Scientist: What part of the target does this binder cover?

Colleague: The target is a VRR-NUC domain protein, and the binder lies across a mostly greasy sheet surface, the loops beside it and one face of a neighbouring helix. Arginines and exposed backbone interrupt the greasy area, so it offers polar partners too. Both the structures and the binding effects we discuss are computed, not measured, and experiments could disagree.

Scientist: Here are the two chains, each numbered from its first residue.
Target: MRAIIQQTERSVNRKMLERDIEKKLVAGVKKLGGRAYKFVSPGNIGVPDRIVIWPDGSIEFIELKTAKGQLSKTQATQIARLQAMECNVHILYGMDAVNAYLNVRSMKHGV
Starting binder, a 74-residue minibinder: MEENMNVEELKEDIEMIEFFIEMIEKIVKEREEAGDDDEISKRWNRAFKAIIMFFKKQLEKVKKRLEEAEKEEQ
That starting binder is the first incumbent. Take F48 in its second helix: what does F48H do, trading a greasy ring for a more polar one?

Colleague: Predicted affinity decreases with F48H, so the incumbent stays. The binder's F48 packs on the target's Y37 and I53, in the strands. With histidine, the model finds no placement it trusts, so there are no new contacts to read. A likely reason is that the more polar ring is a poorer match for this largely hydrophobic spot.

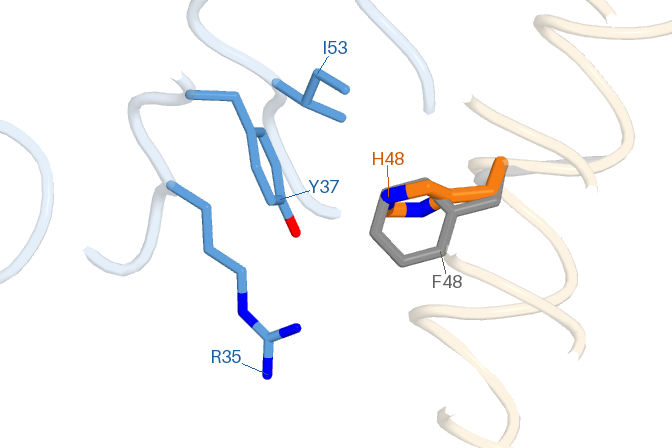
F48H, with the old side chain in gray, the new one in orange and the target's R35, Y37 and I53 in blue; the mutant is laid onto the earlier design's pose. The close-ups each come from a single predicted structure, whose polar contacts are dashed; a bond that most other predictions lack is treated as absent in the text.

Scientist: One turn earlier in that helix is W44. What about W44E, a large aromatic replaced by a negative charge?

Colleague: Predicted affinity increases, and W44E becomes the new incumbent. W44 covers the target's G34, R35, I53, W54 and P55, whereas E44 keeps only I53. Elsewhere, D13 now packs on R81, M16 on Q78 and F19 on I45, while A47 loses P55 and I51 loses I53 and G57. Contact counting doesn't explain the gain. A negative side chain may simply suit the neighbourhood of the positive R35, though the model shows no salt bridge between them.

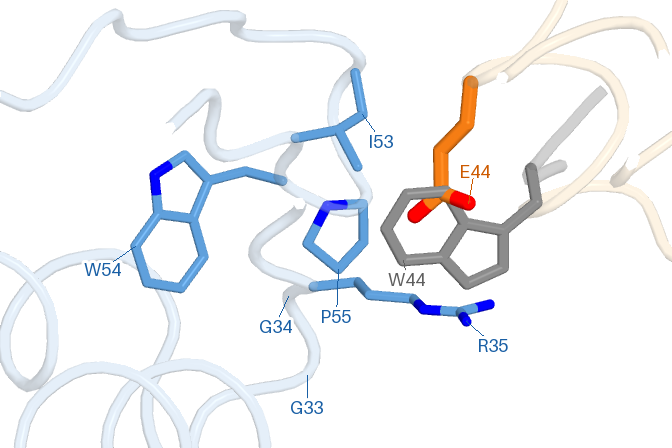
W44E, shown with the target's G33, G34, R35, I53, W54 and P55.

Scientist: On the first helix, R31 is a positive residue. What happens with R31M, which keeps some length but drops the charge?

Colleague: Predicted affinity decreases sharply, so R31M is not kept. In the incumbent, R31 hydrogen-bonds to the target's Y37, even though the like-charged R35 is close by. The mutant has no reliable pose. Methionine's side chain can't make that hydrogen bond, which probably matters more than any relief from the repulsion.

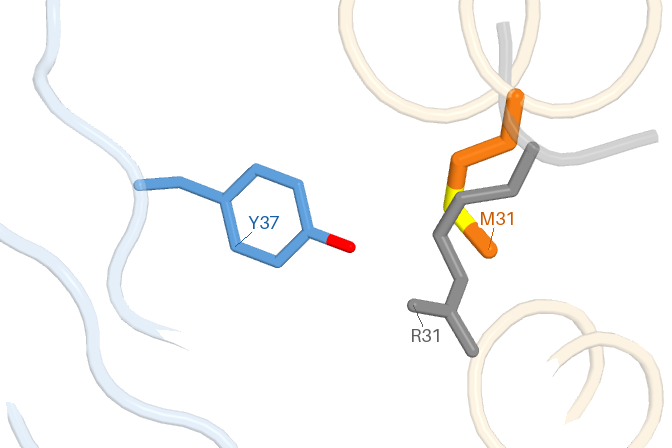
R31M, shown with the target's Y37.

Scientist: Now three edits together: M1I at the start of the chain, M16E in the first helix and F55Y in the second.

Colleague: This mutant takes a large predicted loss in affinity, and the incumbent stands. M1 has no steady contact with the target. M16 packs on the target's Q78 and R81, and F55 sits among F61, L82, M85 and C87. The model can't place the mutant confidently. Adding a polar hydroxyl at that greasy site could hurt, but the three edits came together, so none can be blamed alone.

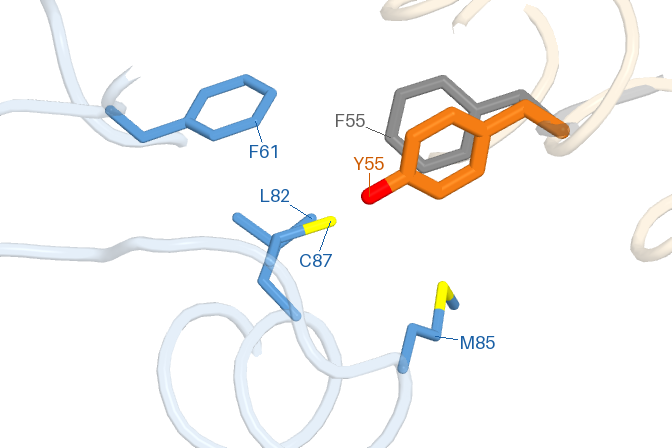
F55Y from the triple mutant, laid onto the earlier design's pose, with the target's F61, L82, M85 and C87.

Scientist: Then take position 55 by itself. How does F55I do, greasy but without the ring?

Colleague: Much worse: predicted affinity decreases by a large margin, and F55 stays. This time the effect belongs to one edit. F55 reaches F61, L82, M85 and C87 on the target, and the isoleucine mutant gives no dependable pose. Isoleucine is hydrophobic too, so the likely shortfall is the size and flat aromatic face of phenylalanine.

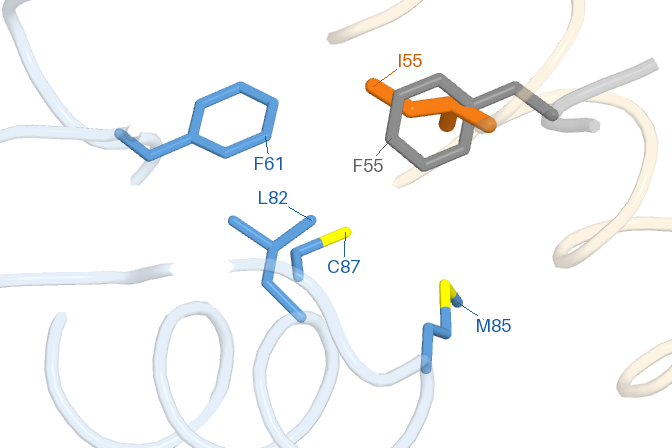
F55I, shown with the target's F61, L82, M85 and C87.

Scientist: And M1H, out in the loop at the binder's start?

Colleague: Predicted affinity is essentially unchanged, and the incumbent keeps M1. Neither methionine nor histidine holds a steady contact with the target, which fits the flat result.

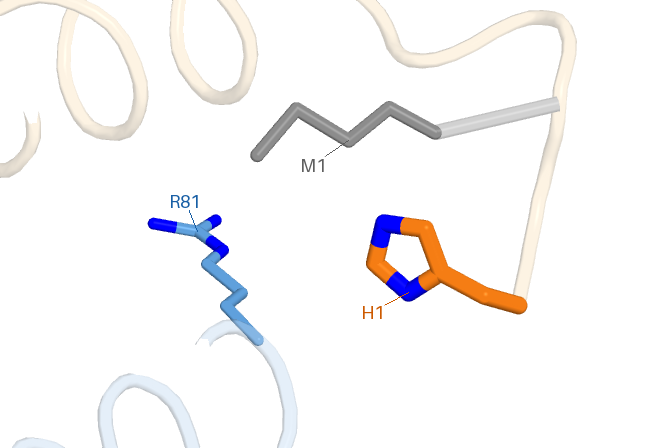
M1H, shown with the target's R81; the old binder is laid onto the new pose.

Scientist: Another set of three: E15Y in the first helix, with R43L and I51A in the second.

Colleague: Predicted affinity drops heavily, and none of the three is carried forward. E15 makes only slight contact with the target's I45. R43 does more: its side chain hydrogen-bonds to the backbone of P55 and packs on D56. I51 packs on I59 and F61. No trustworthy pose emerges for the mutant. Leucine can't replace the arginine's hydrogen bond, and alanine fills less space than isoleucine, so either could contribute, but the trial doesn't separate them.

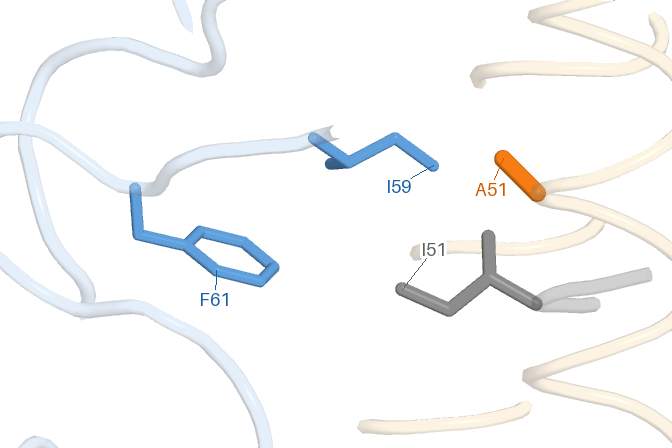
I51A from the triple mutant, shown with the target's I59 and F61.

Scientist: What about I27R and E30D in the first helix, combined with I51L in the second?

Colleague: Again a large decrease in predicted affinity, and the incumbent remains. I27 packs on the target's Y37, E30 has no steady contact, and I51 packs on I59 and F61. The model has no firm answer for where this mutant sits. Putting a charge where I27 makes a greasy contact is a plausible cause, but the edits were not tested apart.

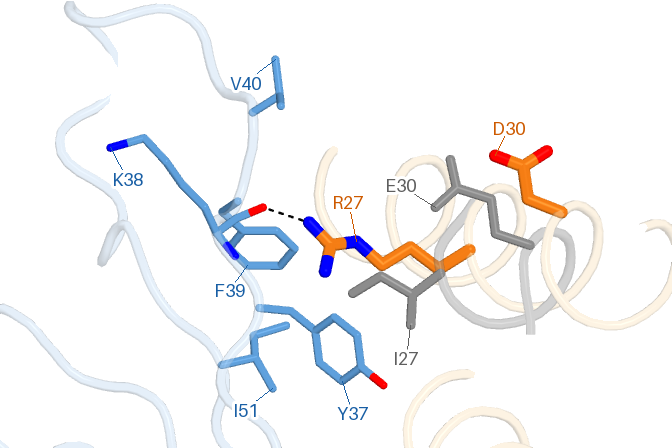
I27R and E30D from the triple mutant, shown with the target's Y37, K38, F39, V40 and I51.

Scientist: A single trim next: I17A in the first helix.

Colleague: Predicted affinity decreases greatly, so I17 stays. It packs on the target's M85, and the alanine mutant loses any confident pose. Alanine is smaller and would cover less of M85, though one modest contact seems a thin explanation for so large a drop.

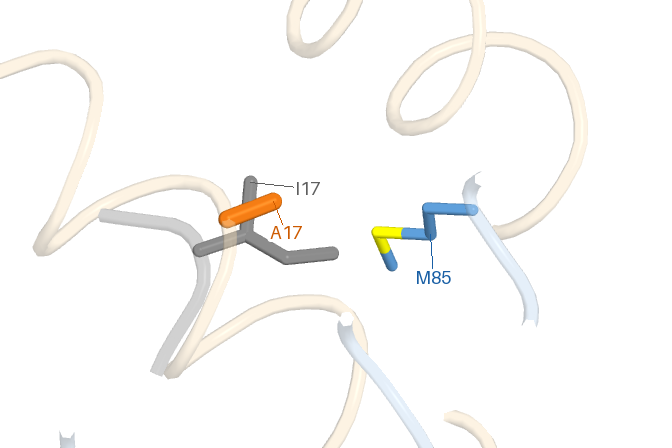
I17A, shown with the target's M85.

Scientist: Back to position 27, this time going larger with I27Y alone.

Colleague: That is a large predicted loss of affinity, and the edit is dropped. I27 packs on the target's Y37, and no believable pose comes back for the tyrosine mutant. The added bulk may not fit here, but the contacts can't confirm it.

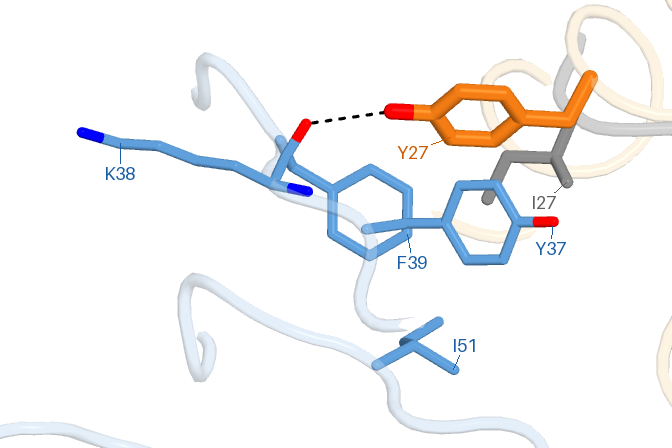
I27Y, shown with the target's Y37, K38, F39 and I51.

Scientist: In the second helix, F54K swaps a greasy ring for a long, positively charged chain. What does it do?

Colleague: Predicted affinity increases strongly, and F54K joins W44E in the new incumbent. F54 packs on the target's M85, while K54 uses its side chain to hydrogen-bond to M85's backbone. I17 loses its own packing on M85 along the way. The likely benefit is that lysine gives exposed backbone a polar partner, which phenylalanine cannot.

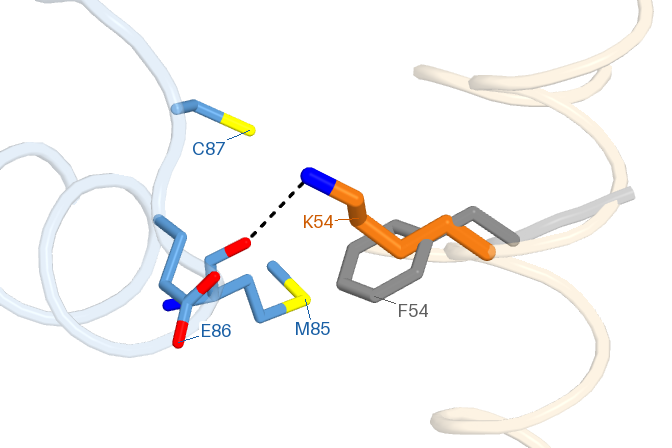
F54K, shown with the target's M85, E86 and C87.

Scientist: Next, F20L and M23Q in the first helix, with E67A far along the second.

Colleague: Predicted affinity increases, and all three edits enter the incumbent. F20 touches the target's F39, V47, P48, F61 and L82, and L20 keeps only F39. Position 23 packs on F39 before and after, and position 67 touches nothing either way. Meanwhile, E12 gains a hydrogen bond from its backbone to Q78, E15 packs on I45, and M16 reaches V47. Perhaps the smaller leucine lets the first helix settle better, but the gain belongs to the set.

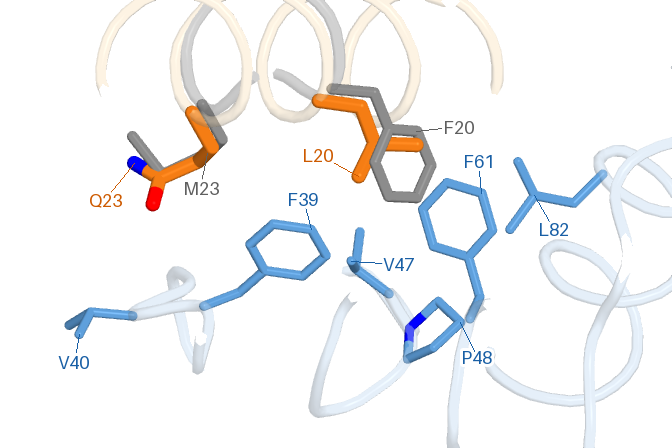
F20L and M23Q, shown with the target's F39, V40, V47, P48, F61 and L82.

Scientist: A47S adds just a hydroxyl in the second helix. Does it matter?

Colleague: Predicted affinity holds steady, and the incumbent keeps A47. Both residues pack on the target's G57 and I59. S47 adds a side-chain hydrogen bond to G57's backbone, yet shows no net benefit, perhaps because burying a polar group has its own cost.

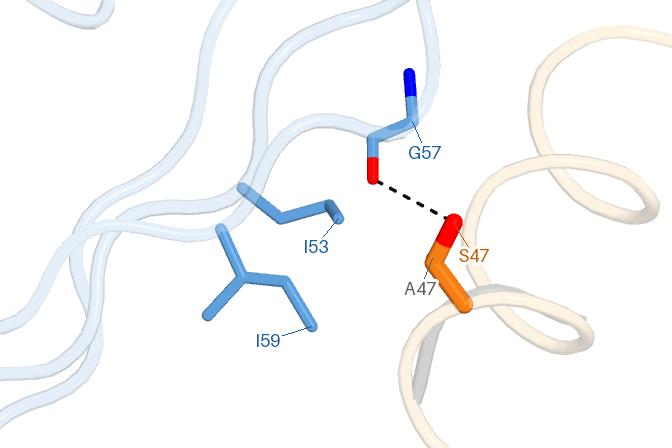
A47S, shown with the target's I53, G57 and I59.

Scientist: Position 55 once more: F55N, small and polar?

Colleague: Predicted affinity falls steeply, and F55 remains. It still packs on the target's F61, L82, M85 and C87, and the asparagine mutant has no pose to rely on. Asparagine lacks both the size and the greasy ring, in keeping with the F55I result.

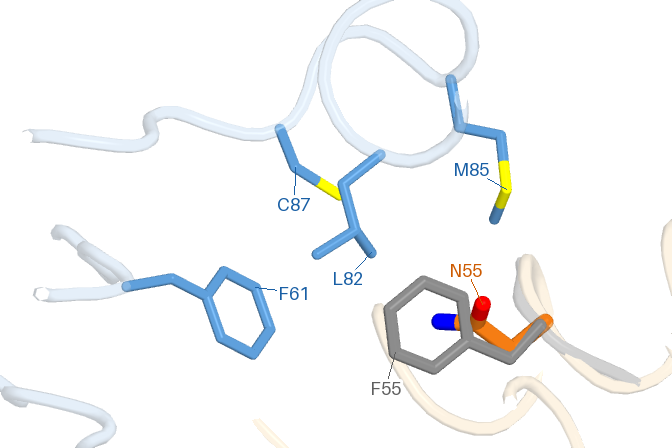
F55N, laid onto the earlier design's pose, with the target's F61, L82, M85 and C87.

Scientist: And E12G with L20R in the first helix, plus I40K in the second?

Colleague: A large decrease in predicted affinity, so the incumbent is unchanged. E12 forms a salt bridge with the target's R81 as well as its backbone hydrogen bond to Q78. L20 packs on F39, and I40 on P55. The mutant's placement is uncertain. It gives up a negative charge facing R81 and puts positive charges at two greasy contacts. Any of these might hurt, and the trial can't rank them.

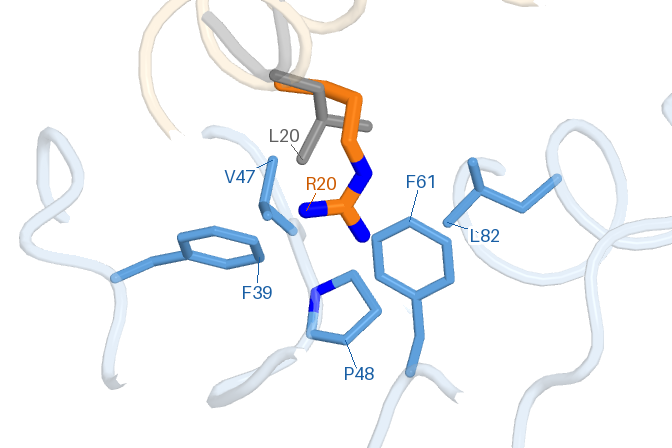
L20R from the triple mutant, laid onto the earlier design's pose, with the target's F39, V47, P48, F61 and L82.

Scientist: Then M16F in the first helix, with R43G and F55Y in the second?

Colleague: Predicted affinity decreases severely, and the incumbent holds. M16 packs on the target's V47, Q78 and L82. R43 hydrogen-bonds through its side chain to P55's backbone and packs on D56 and G57, while F55 keeps its four partners. The model offers no secure pose. Glycine has no side chain to replace arginine's hydrogen bond, but the share of each edit stays unknown.

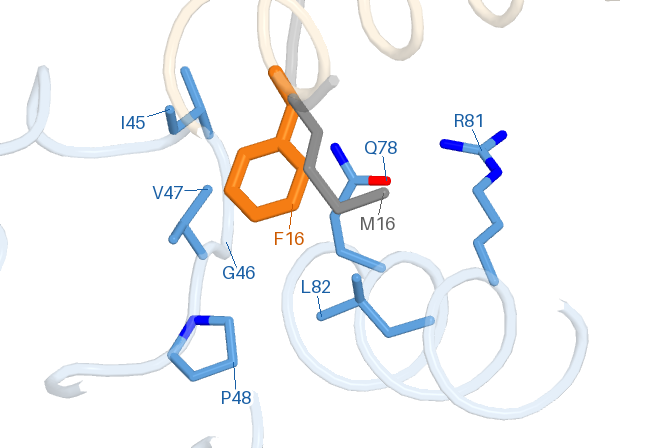
M16F from the triple mutant, laid onto the earlier design's pose, with the target's I45, G46, V47, P48, Q78, R81 and L82.

Scientist: So which design stands as the overall best?

Colleague: The incumbent carrying W44E, F54K, F20L, M23Q and E67A. Its predicted affinity is far above the starting binder's, and its modelled interface is confident, though whether it really binds is unknown.
Final binder: MEENMNVEELKEDIEMIEFLIEQIEKIVKEREEAGDDDEISKRENRAFKAIIMKFKKQLEKVKKRLAEAEKEEQ

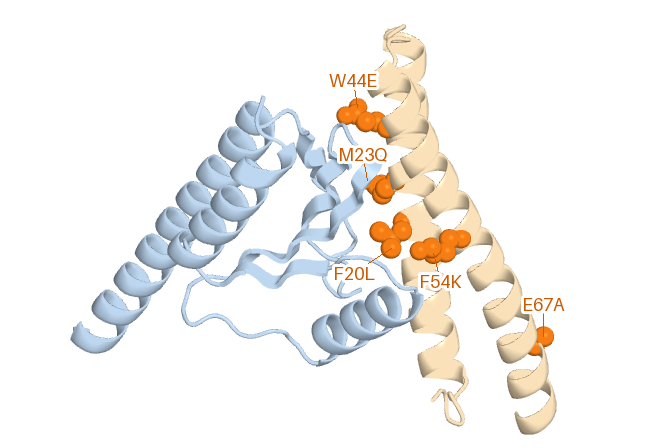
The whole final complex, with the target in pale blue, the binder in pale orange and the side chains that differ from the start as orange spheres.

Scientist: What does this target want from a binder, then?

Colleague: The predictions favor a greasy core with polar residues at chosen points. Position 55 has the clearest demand: phenylalanine against F61, L82, M85 and C87. Isoleucine and asparagine each fail there alone, and tyrosine appears only in losing combinations. Phenylalanine is also favored over histidine at 48, against the strands. Position 27 favors isoleucine beside Y37 over the bulkier tyrosine, and probably over arginine. Isoleucine beats alanine at 17, although its contact with M85 is gone from the final model, so the reason is unsettled.

Scientist: And the polar points?

Colleague: The predictions favor arginine at 31, bonding to Y37, glutamate at 44 near R35, and lysine at 54, reaching M85's backbone. E12 facing R81 and R43 at P55's backbone look worth keeping, but they were only changed alongside other residues. The same doubt covers I51, M16 and I40. Leucine at 20 and glutamine at 23 are favored only as a set with E67A. Positions 1 and 47 tolerate the small changes tried. What to avoid is shrinking or adding polarity at 55, losing the hydrogen bond at 31, and assuming that more greasy contact is always better: at 44 and 54, the charged residue is predicted to do better than the aromatic one.